Scientist: The target is a DUF4440 domain-containing protein from Mammaliicoccus sciuri: MDASNRKDKSFILNLLDEDFKEIGKSGRMIYKRDIEEGTLHTFDYEISDFIVEKIQKGIVLTTYELINKTDHITTKRSTLWIRKQSEWKMRFHQGTTVKK

The starting binder is a nanobody: QVQLQESGGGLVQAGGSLRLSCTTSGFTEILNAVSWFRQAPGEEREFVGAIRLSSGSTDYADSVKGRFTISRDNAKNTFYLQMNSLKTEDTAVYYCAARFGGFVNSPNPNLYPYWGQGTQVTVSS

The predicted pose of the binder on its target:
Amino acid sequence: MDASNRKDKSFILNLLDEDFKEIGKSGRMIYKRDIEEGTLHTFDYEISDFIVEKIQKGIVLTTYELINKTDHITTKRSTLWIRKQSEWKMRFHQGTTVKK
Amino acid sequence: QVQLQESGGGLVQAGGSLRLSCTTSGFTEILNAVSWFRQAPGEEREFVGAIRLSSGSTDYADSVKGRFTISRDNAKNTFYLQMNSLKTEDTAVYYCAARFGGFVNSPNPNLYPYWGQGTQVTVSS
Repeated sequence: MDASNRKDKSFILNLLDEDFKEIGKSGRMIYKRDIEEGTLHTFDYEISDFIVEKIQKGIVLTTYELINKTDHITTKRSTLWIRKQSEWKMRFHQGTTVKK
Repeated sequence: QVQLQESGGGLVQAGGSLRLSCTTSGFTEILNAVSWFRQAPGEEREFVGAIRLSSGSTDYADSVKGRFTISRDNAKNTFYLQMNSLKTEDTAVYYCAARFGGFVNSPNPNLYPYWGQGTQVTVSS
């Protein structure tokens, strides 16, 4: 893993809350530990329709559309963010494939 | 929502310097990176550099490395692009862009949901 890849992985991990979880494509739960142990994959992505909704102080929901330009699959994504120690951390993430 | 506005563009002689500003407003607390892009007529939008807001780390395109510096106001609402040793090839409309976290590919403009309107920089010989 080159220096750029290690820097990128460390950056992503720092954004994750310790209780972070994600529902993966297969319905499997993915936890922060799984990301720490795994390989960071990079694809050619495009984001559209990004919306930020303040649910309450310290809790934000973001939604967007994500196009993977490598395989032409589009997903809609949601991320729940919580504020801890003056930083925003990802608490939950899920993507749903958009059917043609 | 987040709004961005560039300022500081203009005409400058080759070898000179210019400082661009990007003022952010709206719900900016969740921003993860601010980047500068530029576009010359008939060309694709080109990555110039980025600053990651959590760490302050910066990254630059090879074409500007050593000449351009990105910095941030301590109040965290304004970002700067200091451009030194300007060349005619630096002539372009300069844009600032912002994104939220979850993505690491700073040079990809498609990952940036928020953009300014652009400011023209013209470098004369």

How does it sit?

Colleague: Every structure and outcome here is a computer prediction, not a measurement. Numbering is sequential along each chain, not an antibody scheme. In CDR1, Phe27, Glu29 and Ile30 cover target strand residues Val52, Val60, Trp81 and Trp88, and Glu29 forms a salt bridge with target Arg83. In CDR3, Phe100 and Phe103 lie against a patch including target Ile47, Phe50 and Tyr64, while Val104 meets the target helix at Asp8, Phe11 and Ile12.

Scientist: What does E29Y+P113F do to the binder?

Colleague: It is predicted to be very harmful. Originally, Glu29 meets target Arg83 and Trp88, and CDR3's Pro113 touches target Phe50. The mutant cannot be placed reliably, so losing the salt bridge is only a possible cause.

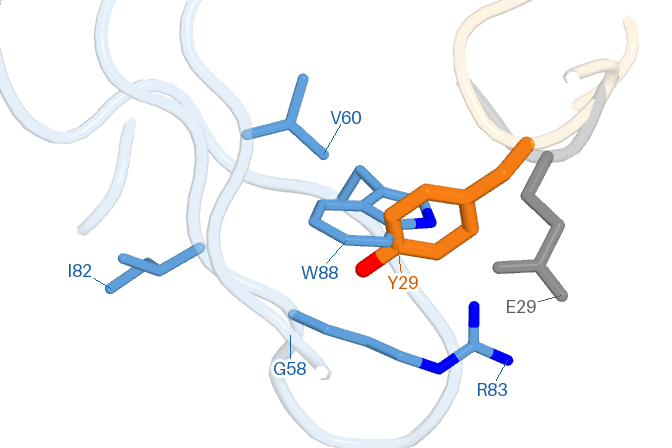
E29Y overlaid on the earlier pose near target Arg83 and Trp88, with the old side chain gray, the new orange and target residues blue. Throughout, dashed lines are the polar contacts of just the one model drawn; the description keeps to bonds found in a majority of the models.

Scientist: And N32D+G101P?

Colleague: That scores above the start and becomes the running best. CDR3's Gly101 only grazes target Leu15 and Trp81, whereas proline rests against both. In CDR1, Asp32 keeps little of asparagine's contact with target Phe11. Proline may add nonpolar surface and stiffen the loop, but neither edit is tested alone.

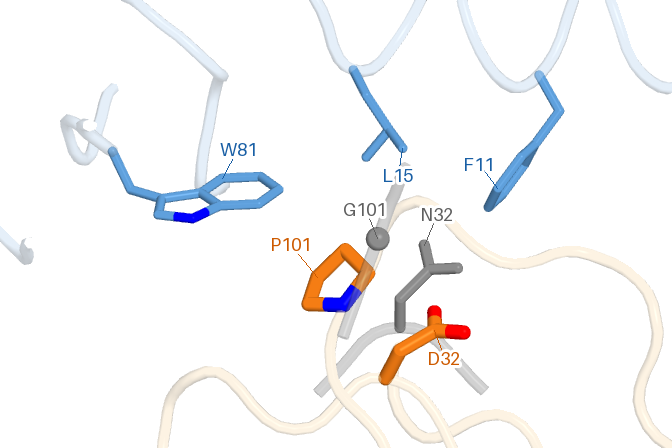
G101P and N32D with target Phe11, Leu15 and Trp81.

Scientist: What about F27W+E29W+R52W+P101M?

Colleague: It scores far below the running best. Phe27, Glu29 and Pro101 contact the hydrophobic surface around target Val60, Trp88 and Trp81, while CDR2's Arg52 skims target Phe11. Bulkier replacements might crowd the interface, but no dependable pose emerges.

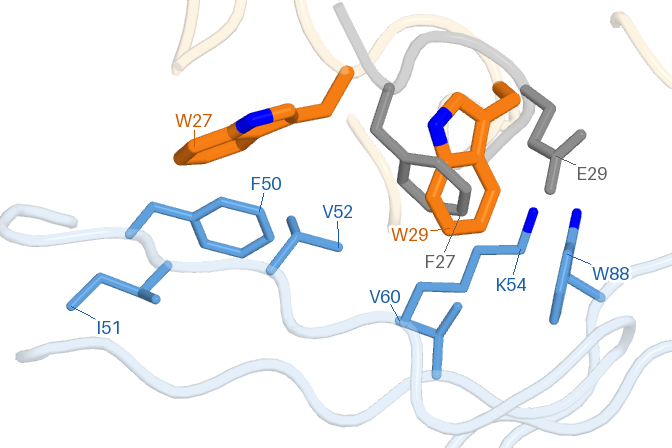
E29W and F27W with target Val52, Val60 and Trp88.

Scientist: How does F100M+V104T+N108Y+N110T fare?

Colleague: It is computed to be strongly unfavorable. These CDR3 edits replace Phe100's ring against target Phe50, Val104 on the helix, the lightly engaged Asn108, and Asn110 beside target Glu46. The new placement is too uncertain to assign blame.

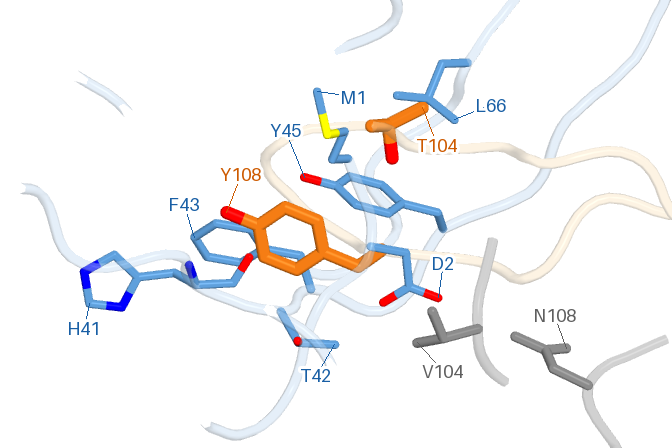
V104T and N108Y overlaid on the earlier pose, with target Phe43, Tyr45 and Leu66.

Scientist: And I30M+V104F?

Colleague: The pair is predicted to be beneficial and is carried forward. Met30 keeps isoleucine's target partners, Val60, Trp81 and Trp88. Phe104 retains target Asp8 and Phe11 and regains Ile12, suggesting that a larger ring covers the helix better, though methionine may contribute too.

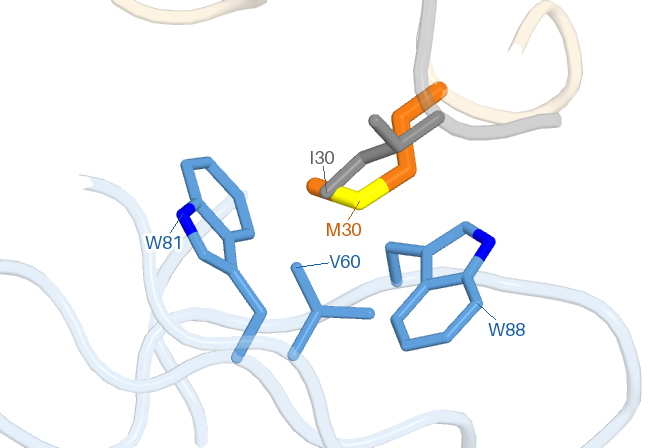
I30M with target Val60, Trp81 and Trp88.

Scientist: What happens with F104A+N110D?

Colleague: It scores below the running best. Ala104 no longer reaches target Ile12. Asp110 keeps the backbone hydrogen bond to target Ile47 and gains a salt bridge with target Lys69, but sits near target Glu46. Repulsion there, or lost packing, may outweigh the new bridge.

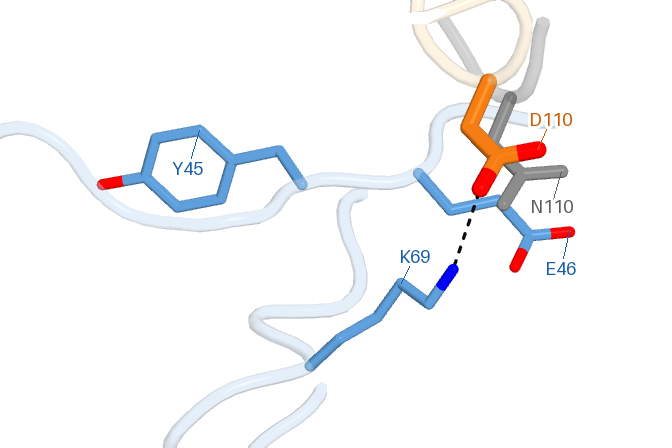
N110D with target Tyr45, Glu46 and Lys69.

Scientist: And F100E+P101W+F104I+N110R?

Colleague: This mutant is predicted to be severely deleterious, and its pose is unresolved. Phe100 normally lies against target Phe50, Val52 and Thr62, where burying a carboxylate could be costly. Tryptophan might also overfill Pro101's space.

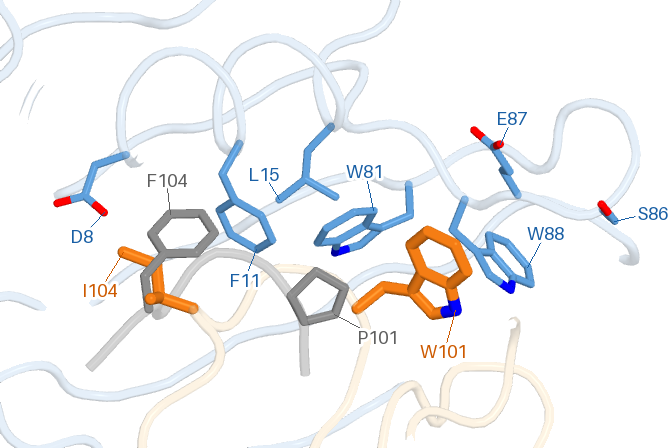
P101W and F104I with target Phe11, Leu15 and Trp81.

Scientist: What about M30I+P101A+F104T+P113Q?

Colleague: It scores far below the running best, and the binder shifts. Ile30 trades methionine's partners for target Val52, Ala101 loses target Leu15, Thr104 only brushes target Phe11, and Gln113 loses target Ile47. Hydrophobic coverage seems to thin in several places at once.

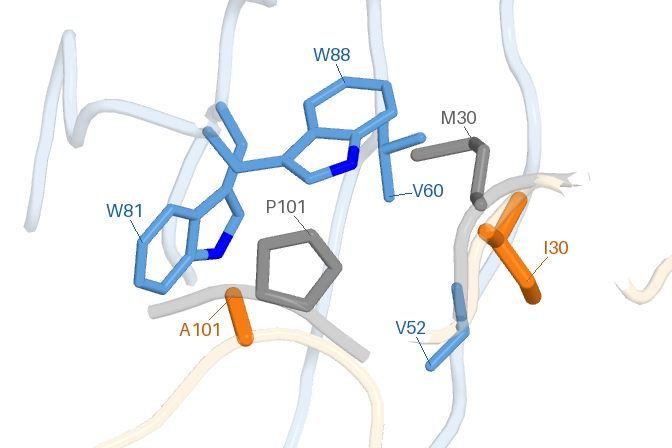
M30I and P101A with target Val52, Trp81 and Trp88, the old binder overlaid on the new pose.

Scientist: And M30I+L53T?

Colleague: That is computed to be unfavorable. Ile30 touches the same target residues as Met30, and CDR2's position 53 has no stable contact before or after. The contacts don't explain this result.

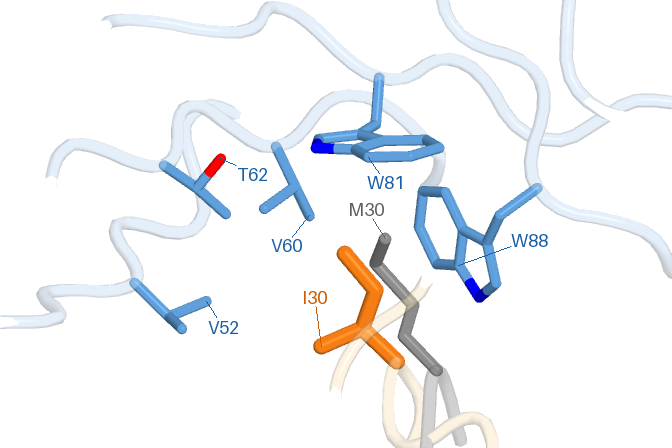
M30I with target Val60, Trp81 and Trp88.

Scientist: How about G102M+P113V?

Colleague: It is predicted to be neutral, so the running best stays. CDR3's Gly102 scarcely meets the target, whereas methionine reaches target Phe50, Tyr64, Trp81 and Met90. Val113 keeps proline's contacts with target Ile47 and Phe50. Extra contact need not improve a design.

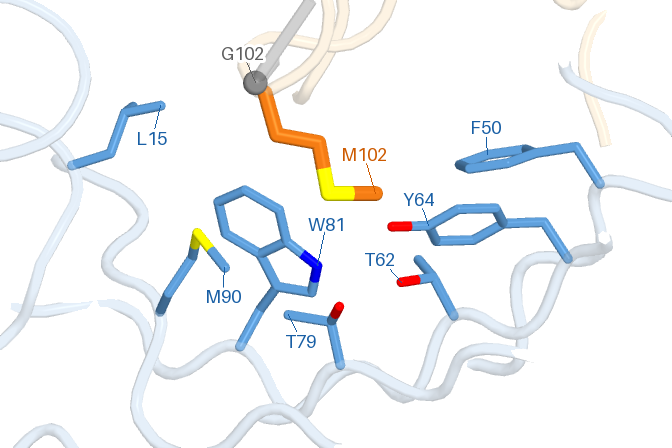
G102M with target Phe50, Tyr64, Trp81 and Met90.

Scientist: And F27K+E29N+F103H+L111V?

Colleague: The combination is predicted to be very harmful, with no trustworthy pose. It puts a charge where Phe27 meets target Val52 and Val60, removes the acid facing target Arg83, makes the ring against target Ile47 and Tyr64 more polar, and shortens CDR3's Leu111 beside target Tyr45. Any of these could matter.

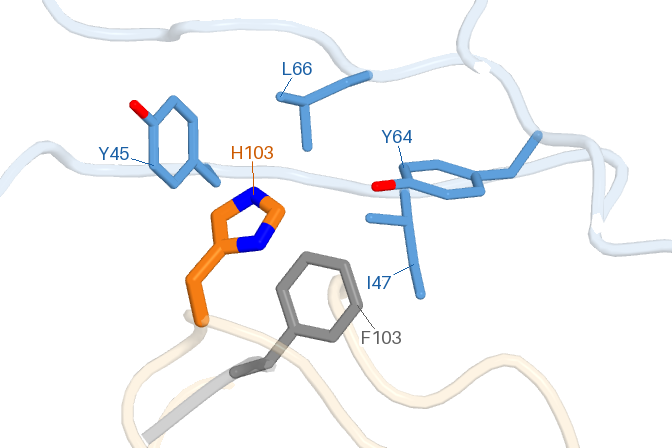
F103H overlaid on the earlier pose, with target Tyr45, Ile47 and Tyr64.

Scientist: What does F100V+Y114I do?

Colleague: It scores below the running best. Both CDR3 positions still touch target Phe50, but Val100 loses target Val52 and Thr62. Smaller, branched side chains may cover these strands less well than flat rings.

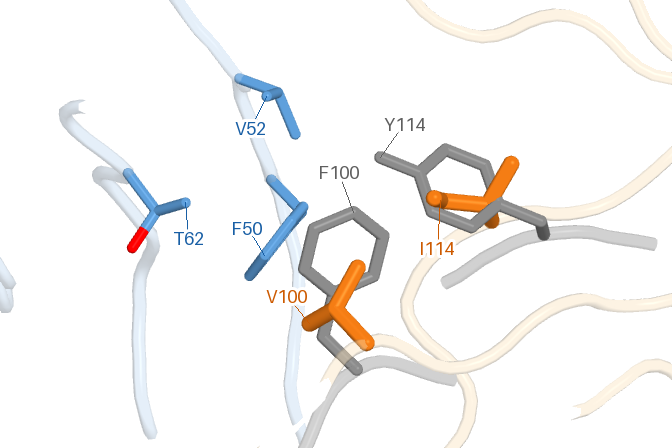
F100V and Y114I with target Phe50, Val52 and Thr62.

Scientist: And F27R+F103Y?

Colleague: It is computed to be highly unfavorable. Arg27 keeps target Val52 but loses Val60. Tyr103 leaves target Ile47 and Tyr64 for Ile12, Met90 and His93, hydrogen bonding to target Glu22, while binder Phe104 leaves target Phe11. The new bond apparently cannot make up for the disturbed packing.

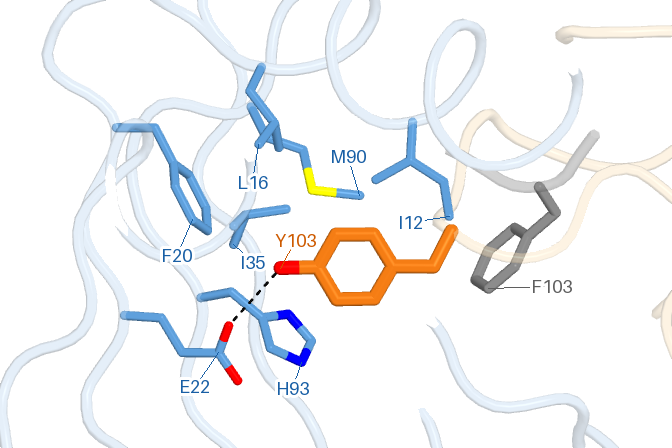
F103Y with target Ile12, Glu22, Met90 and His93, the old binder overlaid on the new pose.

Scientist: What about M30L+R99L+S106I+P113A?

Colleague: This mutant is predicted to be helpful and becomes the running best. Leu30 keeps target Trp81 and Trp88 but loses Val60, and Ala113 keeps target Phe50 but loses Ile47. CDR3 positions 99 and 106 make no lasting contact either way. The benefit may be indirect: binder Glu29 gains a backbone hydrogen bond with target Trp88, and binder Tyr114 bonds to target Phe50's backbone.

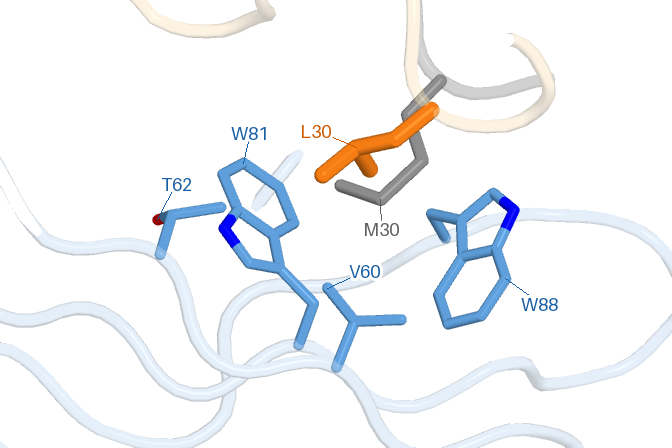
M30L with target Val60, Trp81 and Trp88.

Scientist: And L30I+D32I+F104G+N110S?

Colleague: It is predicted to be strongly deleterious. Gly104 loses target Ile12 and nearly all contact with Phe11. Ile30 adds target Val60, position 32 still lacks a steady partner, and Ser110 preserves asparagine's contacts, so the missing ring is a plausible but unproven cause.

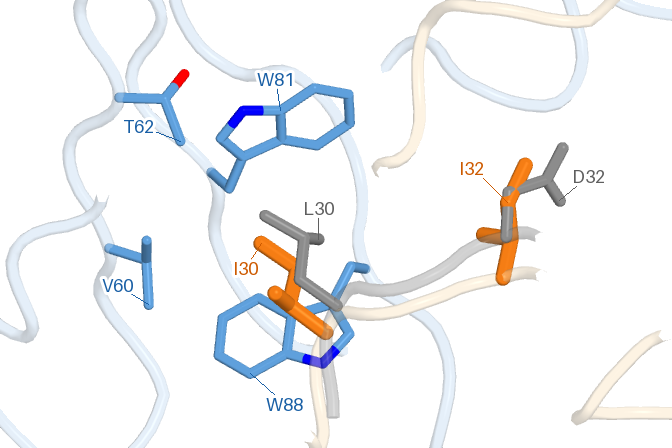
L30I and D32I with target Val60, Trp81 and Trp88.

Scientist: How does F27W+P101M+F104I+A113W fare?

Colleague: It scores below the running best. Trp27 adds target Trp88, Ile104 adds target Asp8 and Leu40, and Trp113 spreads onto target Ser48 and Asp49. However, Met101 loses target Leu15, and the hydrogen bonds gained by binder Glu29 and Tyr114 disappear, which may cost more than the additions give.

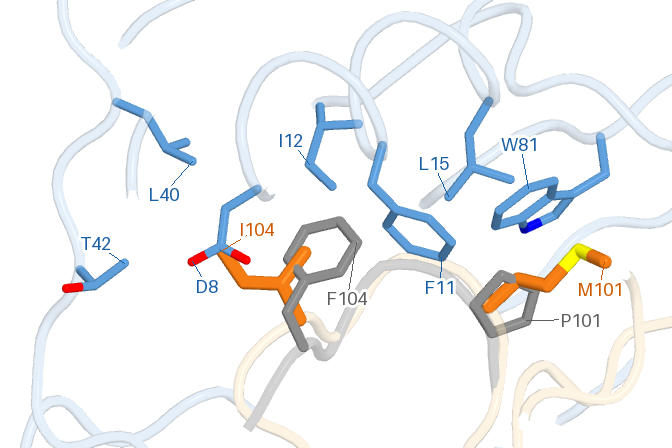
F104I and P101M with target Phe11, Leu15, Leu40 and Trp81.

Scientist: Which design is best overall?

Colleague: The one carrying I30L+N32D+R99L+G101P+V104F+S106I+P113A: QVQLQESGGGLVQAGGSLRLSCTTSGFTELLDAVSWFRQAPGEEREFVGAIRLSSGSTDYADSVKGRFTISRDNAKNTFYLQMNSLKTEDTAVYYCAALFPGFFNIPNPNLYAYWGQGTQVTVSS

It scores far above the start, and its interface is modelled with confidence.

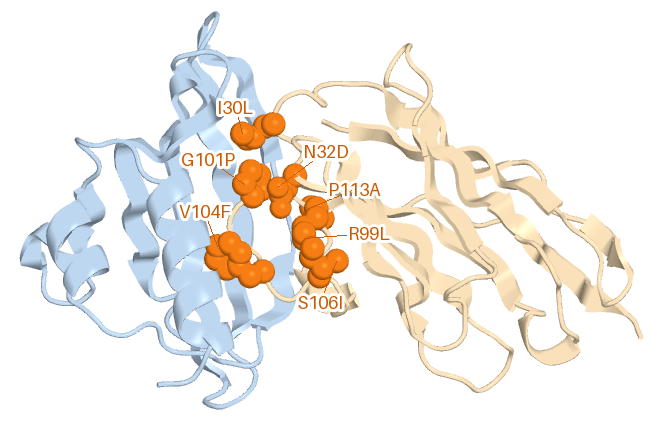
The final complex, with the target pale blue, the binder pale orange and side chains that differ from the start as orange spheres.

Scientist: What does this target want from a binder?

Colleague: The predictions favor well-fitted hydrophobic coverage. In CDR1, that means Phe27 against target Val52 and Val60, leucine or methionine at 30 against target Trp81 and Trp88, and Glu29 paired with target Arg83.

In CDR3, they favor Pro101 against target Leu15 and Trp81, and phenylalanines at 100 against target Phe50 and Val52, at 103 against target Ile47 and Tyr64, and at 104 against target Phe11 and Ile12. Binder Asn110 and Tyr114 add hydrogen bonds to the target's backbone, and a small residue suffices at 113.

They disfavor charged or more polar replacements at binder positions 27, 100 and 103, shrinking 100 or 104, an acid beside target Glu46, and several bulky additions at once. Because the edits all come in groups, each of these preferences remains an inference.